# Mutating a minibinder against a DUF1858 domain-containing protein

A surface that mixes exposed hydrophobic side chains with charged ones poses a chemical problem: a binder must cover the greasy groups without leaving the charges cut off from water or a partner. This site, on a DUF1858 domain-containing protein from Chloroflexota, posed that problem to a 71-residue minibinder. All structures and outcomes here came from computation, not experiment.

Target sequence: MEQIPLPTPKAPTPEALGEMIITDVLERWPNTADVFQNHAMACVGCAVAPFYTINDAALVYRLPVDDFLAELLAVIQTTRVPNYE

Starting binder: SMKEIVKAHLKYIKENRPEIYELKDEIIELEKKGDKKRLAEIAEKLSQEDARYYVLLVKIIKFLREEGLLN

Predicted complex (target, then binder):
């Protein structure tokens, strides 16, 4: 049943996250901004953010995409559940 | 509006990165075919700075085609 995952919502899969537009990621998980800033992606809130997916950013900034997605997911996962820390 | 933002970005690329803008017709063709692998291969061969504007141009062309503003 497609509704079973709804009672315990989870972070997106890496594949789904990779296809999300940067501004949508920032709107849903604002603390992901730290990840973009740590990679010197100063234009995250500028001209390219409404056009680029996460995969596009990894490509353009020459980041290993799997590592970048994992870094974002770690931040997203700490935001989605009651805080452990 | 998004159309005005797109127009401003096209003007900037044409005026300040003409070598990237010269790829416009090739990008239109590849985007129309859905050849994402070839589009990425071109980006990988560019400098990081050039790739930034190249990928922006690709996304702008995709937007224009989806809006019916490009054949």
């Amino acid at each position: 049943m497609e509704q079973i995952p709804l009672p315990t919502p989870k972070a997106p899969t890496p594949e789904a996250l990779g296809e999300m537009i940067i501004t949508d990621v920032l709107e849903r998980w604002p603390n992901t901004a730290d990840v973009f800033q740590n990679h010197a992606m100063a234009c995250v809130g500028c001209a390219v953010a409404p056009f680029y997916t996460i995969n596009d950013a990894a490509l353009v900034y020459r980041l290993p995409v799997d590592d970048f997605l994992a870094e974002l997911l770690a931040v997203i996962q700490t935001t989605r559940v009651p805080n452990y820390e | 509006s998004m159309k005005e933002i797109v127009k401003a970005h096209l003007k900037y690329i044409k005026e300040n990165r003409p070598e990237i803008y010269e790829l416009k017709d090739e990008i239109i063709e590849l985007e129309k075919k859905g050849d994402k692998k070839r589009l990425a291969e071109i980006a990988e061969k560019l400098s990081q700075e050039d790739a930034r504007y190249y990928v922006l141009l690709v996304k702008i062309i995709k937007f224009l085609r989806e809006e019916g503003l490009l054949n």

At the start, M2, I5, V6 and H9 in binder helix 1 gathered around target F51. Helix 3 and the following loop met target L59 and R62, while helix 4 lay across target V48, F51, Y52, D56 and V60. Each mutant was made from, and compared with, the parent sequence, meaning the best binder so far.

## I to M at position 5

For this mutant, predicted association with the target was favored over the parent sequence. In helix 1, both side chains rested against target F51. Unbranched, flexible methionine may have fitted the ring more comfortably, though the contacts alone did not explain the gain. M5 was carried forward.

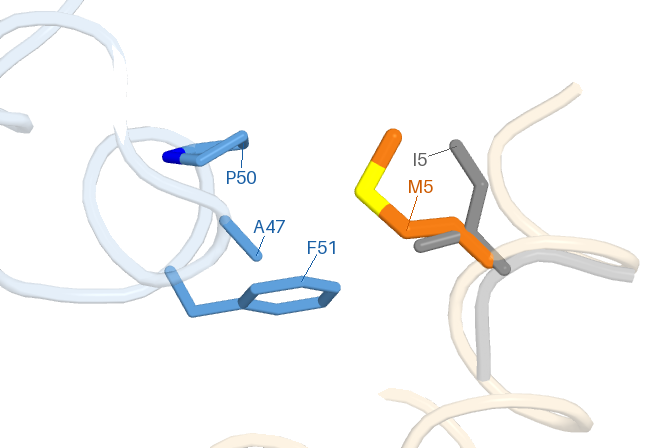
I to M at position 5, with the old side chain gray, the new one orange, and target A47, P50 and F51 blue. Dashes in these pictures mark polar contacts in a single prediction; only those that persist from model to model count as bonds in the text.

## Q to Y at position 48 and L to F at position 56

The predicted consequence was greatly weakened binding. In helix 4, Q48 had only grazed target V60, Y61 and R62, while L56 had nestled against target V48 and F51. The mutant could not be placed reliably. Either new ring might have crowded the interface, and neither was kept.

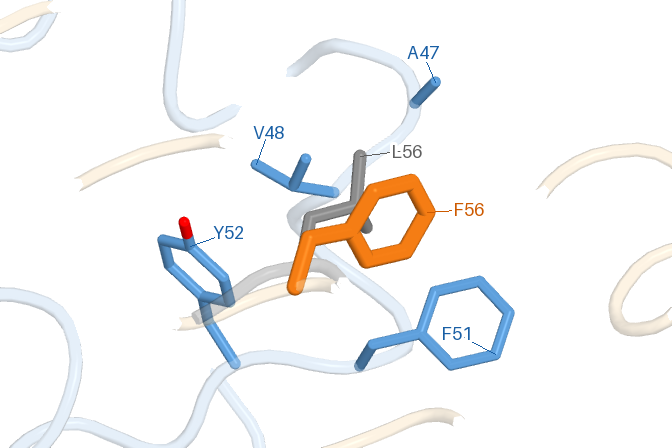
L to F at position 56, with target A47, V48, F51 and Y52.

## A to L at position 43 and E to Q at position 44

Modelled binding moved sharply downward. Both original helix 3 residues had touched target L59, and A43 had made a backbone hydrogen bond with target R62. No dependable bound structure emerged, leaving added bulk and lost charge as possible causes. The parent sequence stayed.

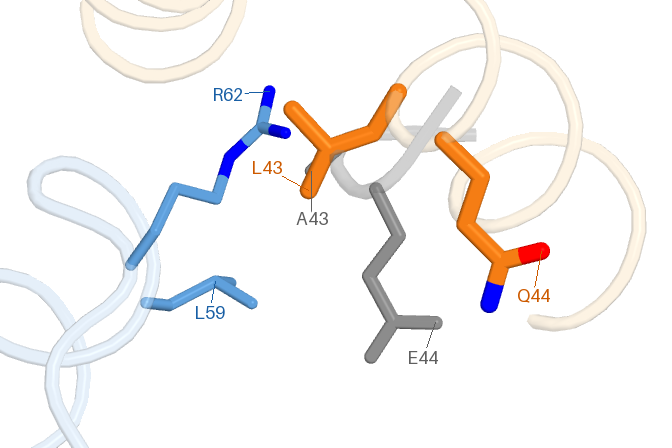
A to L at position 43 and E to Q at position 44, with target L59 and R62.

## V to R at position 55 and L to F at position 56

This mutant's affinity was estimated to be far below that of the parent sequence. Binder V55 had sat against target Y52, D56 and V60, and L56 against target V48 and F51. Although arginine can pair with aspartate, the larger side chains may not have fitted. Their contacts were uncertain, and both were dropped.

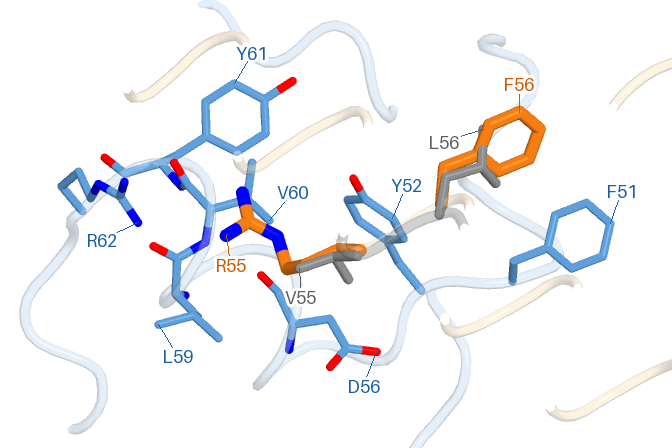
V to R at position 55 and L to F at position 56, overlaid on the earlier pose, with target F51, Y52, D56 and V60.

## L to V at position 46 and K to F at position 59

The interface was predicted to be much worse. Binder loop residue L46 had formed a backbone hydrogen bond with target R62. K59, in helix 4, had touched target F51 and D56, forming a salt bridge with the latter. The mutant's placement was unresolved, but phenylalanine cannot supply that charge pair, a plausible cost. Neither mutation was kept.

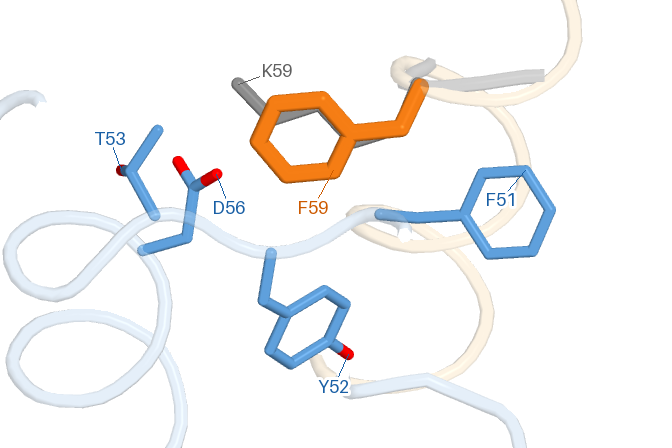
K to F at position 59, overlaid on the earlier pose, with target F51, Y52, T53 and D56.

## M to F at position 5

Computed association was strongly disfavored relative to the parent sequence. Binder M5 had leaned on target F51, whereas F5 gave no trustworthy complex. Aromatic rings can stack, but only with suitable room and orientation. Methionine, which stayed, perhaps adapted better than either branched isoleucine or a rigid ring.

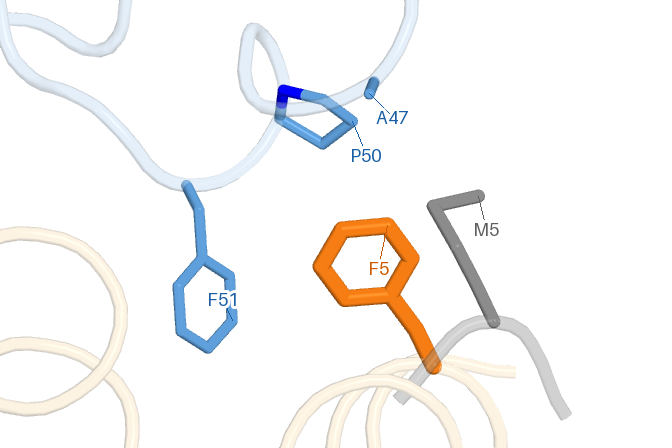
M to F at position 5, with target A47, P50 and F51.

## V to N at position 55

Much weaker binding was the predicted result. Binder V55 had fitted against target Y52, D56 and V60, and no reliable arrangement was found with asparagine. Because the two are similar in size, the likely problem was burying a polar amide without good hydrogen-bond partners. V55 was retained.

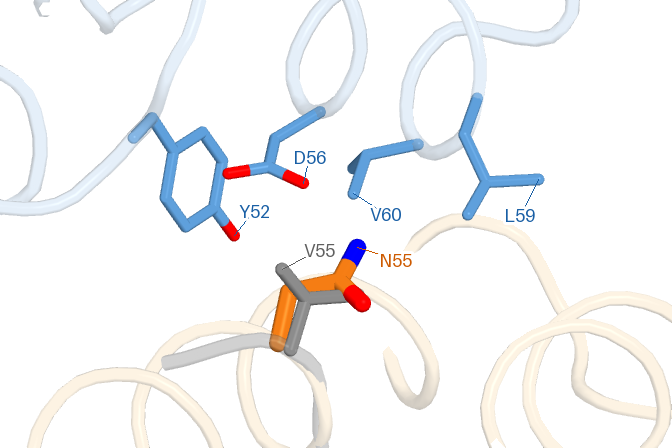
V to N at position 55, overlaid on the earlier pose, with target Y52, D56, L59 and V60.

## L to V at position 56

Per the model, binding moved downward. Binder L56 had reached target V48 and F51, whereas V56 met target F51 and Y52. The shorter side chain apparently could not reach V48, and its new neighbor did not seem to compensate. Leucine stayed.

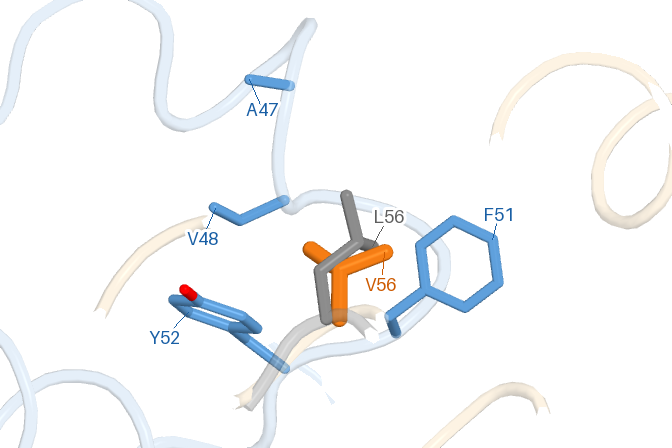
L to V at position 56, with target A47, V48, F51 and Y52.

## M to E at position 2 and A to W at position 51

Estimated affinity was far lower than that of the parent sequence. M2 in helix 1 had covered target F51, while A51 in helix 4 had just brushed target Y52, V60 and R62. The new contacts could not be established. A charge beside F51 or a bulky ring in alanine's space could each have hurt, and both were discarded.

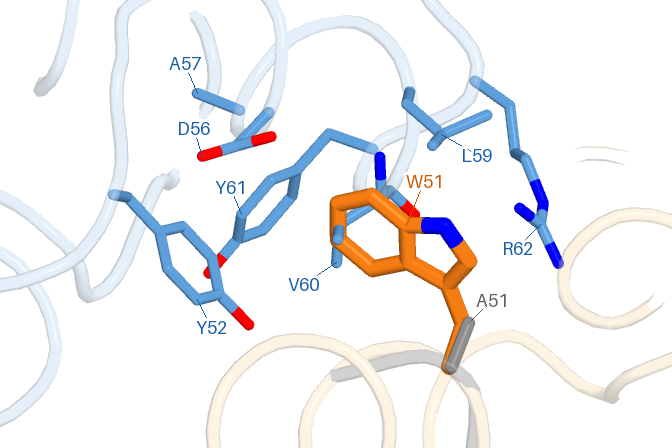
A to W at position 51, overlaid on the earlier pose, with target residues including Y52, V60 and R62.

## K to W at position 59

The modelled interface was much poorer. Binder K59 had offered a hydrocarbon stem to target F51 and a positive tip to target D56. Tryptophan yielded no convincing bound arrangement. This single mutation showed that the position was sensitive, without separating lost charge from added bulk. K59 remained.

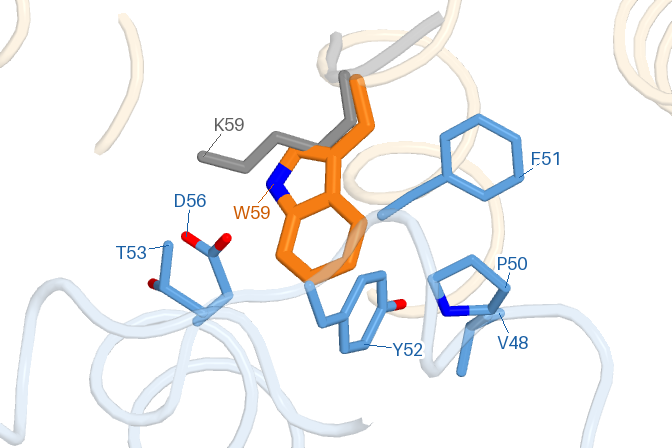
K to W at position 59, overlaid on the earlier pose, with target residues including F51, Y52 and D56.

## H to I at position 9

Predicted association was on par with the parent sequence. In helix 1, H9 had contacted target A47 and F51, and I9 kept only F51. Covering that ring may have been enough here, whichever side chain did it. With no clear gain, H9 stayed.

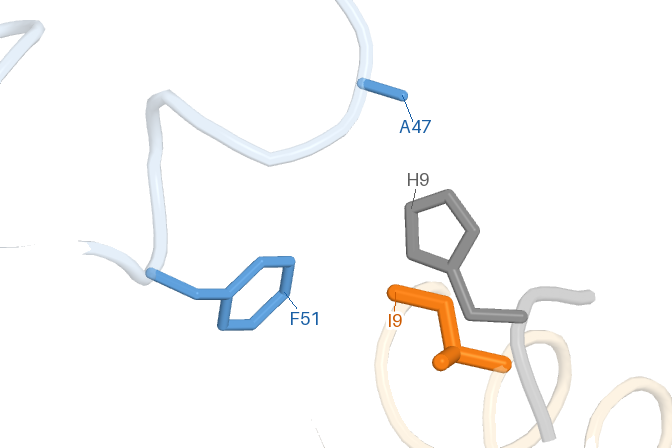
H to I at position 9, with target A47 and F51.

## L to P at position 46 and R to K at position 52

The computed consequence was severely weakened binding. Binder L46 and R52 had made backbone hydrogen bonds with target R62 and Y52, respectively, and R52, in helix 4, had also touched target V60. The mutant's position was uncertain. Proline might have distorted the loop, but lysine could not be cleared of blame. Neither was kept.

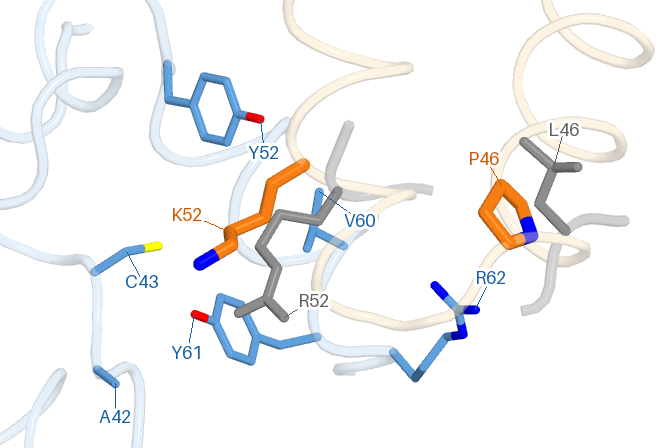
L to P at position 46 and R to K at position 52, with target residues including Y52, V60 and R62.

## E to D at position 44 and K to A at position 59

Binding fell steeply in the model. Binder E44 had lain against target L59, and K59 had engaged target F51 and D56. No credible complex emerged with the shorter side chains. Losing the salt bridge was a plausible cause, though aspartate may have contributed. The parent sequence was unchanged.

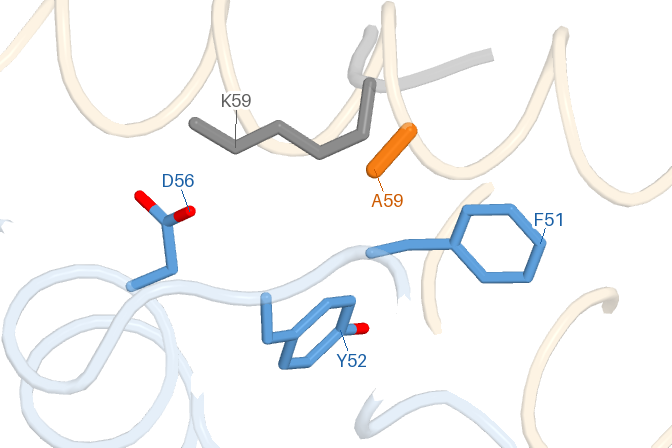
K to A at position 59, with target F51, Y52 and D56.

## V to A at position 6 and A to Q at position 40

Affinity was estimated to be higher than that of the parent sequence. In helix 1, A6 preserved valine's contact with target F51. In helix 3, Q40 reached target L59, where A40 had made no lasting contact. The added reach, an easier fit around F51, or both may have helped. Both mutations were carried forward.

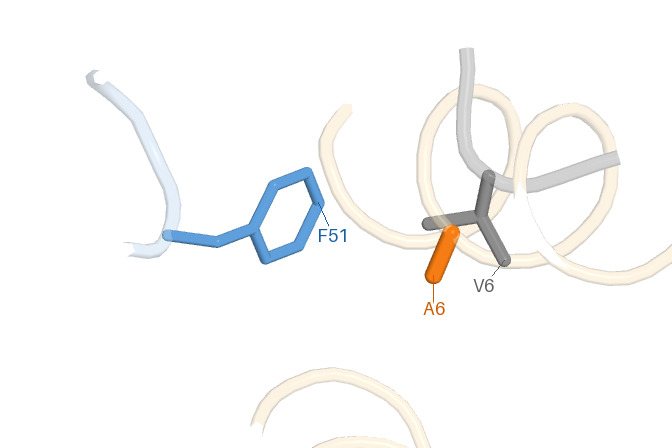
V to A at position 6, with target F51.

## V to N at position 55, alongside A6 and Q40

The interface was expected to be far worse than that of the updated parent sequence. Binder V55 had still met target Y52, D56 and V60, and asparagine again left the binding geometry unresolved. The repeat supported a need for nonpolar character here, and valine stayed.

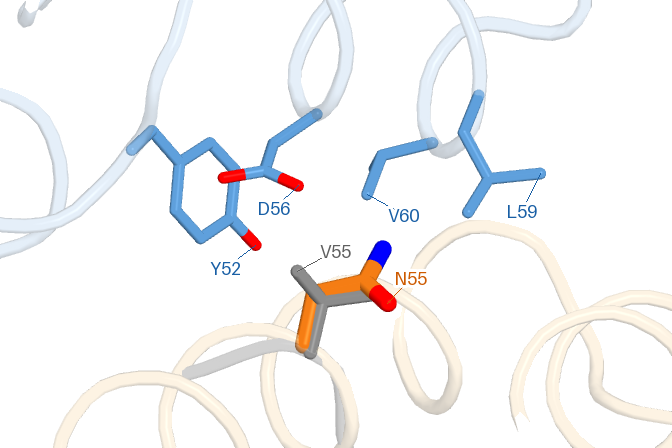
V to N at position 55, overlaid on the earlier pose, with target Y52, D56, L59 and V60.

## R to L at position 52 and K to T at position 59

Predicted association was heavily disfavored. Binder L52 kept arginine's backbone hydrogen bond with target Y52 and added contacts with target V44 and V60. T59 still touched target F51 but lost target D56 and the salt bridge, while binder Q40 lost target L59. Those losses probably outweighed the new hydrophobic contacts, and the pair was dropped.

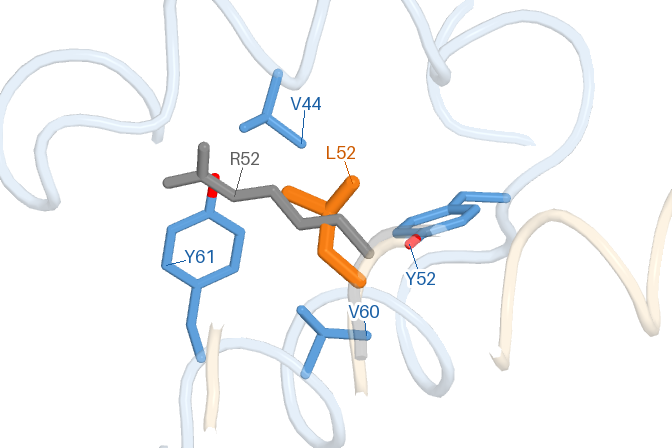
R to L at position 52, with target V44, Y52, V60 and Y61.

## R to F at position 52 and K to R at position 59

The predicted consequence was strengthened binding. Binder F52 retained the backbone hydrogen bond with target Y52 and gained contacts with target C43, V48 and V60. R59 no longer packed against target D56 but kept the salt bridge to it and the contact with target F51. Binder L56 lost its contact with F51. The ring may have filled a hydrophobic patch while arginine preserved the charge pair, though neither mutation was tested alone. Both were kept.

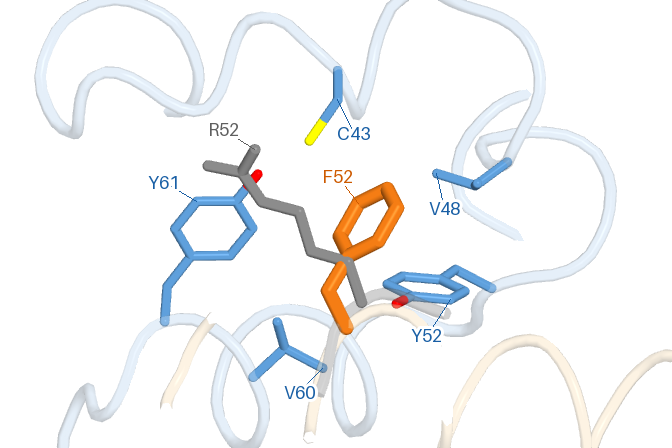
R to F at position 52, with target C43, V48, Y52, V60 and Y61.

## The resulting binder

The best design combined M5, A6, Q40, F52 and R59. It was predicted to bind far better than the start, with a confidently modelled interface.

Final sequence: SMKEMAKAHLKYIKENRPEIYELKDEIIELEKKGDKKRLQEIAEKLSQEDAFYYVLLVRIIKFLREEGLLN

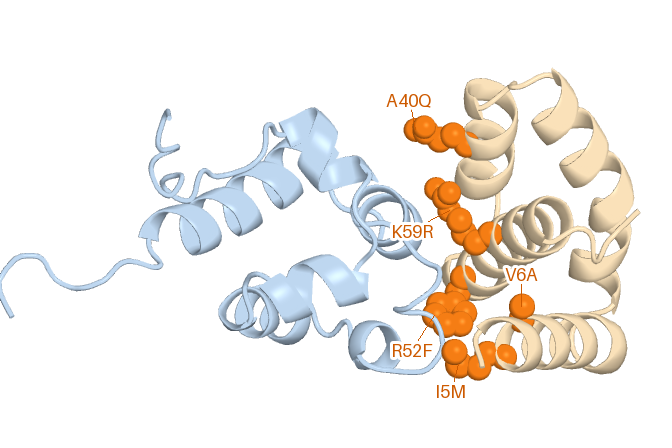
The whole final complex, with the target pale blue, the binder pale orange and side chains that differ from the start as orange spheres.

## What this target wants from a binder

The predictions favored a largely nonpolar surround for target F51, supplied by binder M2, M5, A6, H9, R59, I60 and F63. Flexible methionine did best at position 5. Position 9 tolerated isoleucine, although H9 hydrogen-bonded to the backbone of target A47 in the final complex.

On helix 4, they favored small, nonpolar valine at 55 and leucine at 56, long enough to reach target V48. They also favored an aromatic ring at 52, against target C43, V48 and V60, combined with a long positive side chain at 59 for target D56. Binder Q40, A43 and E44 covered target L59, while positions 43, 46 and 52 made backbone hydrogen bonds with target R62 or Y52.

The clearest things to avoid were phenylalanine at 5, asparagine at 55, valine at 56 and tryptophan at 59. Every mutant lacking the positive charge at 59 was predicted to bind far worse. Extra bulk at 43, 51 or 56 and proline at 46 were also suspect, but were tested only alongside other mutations.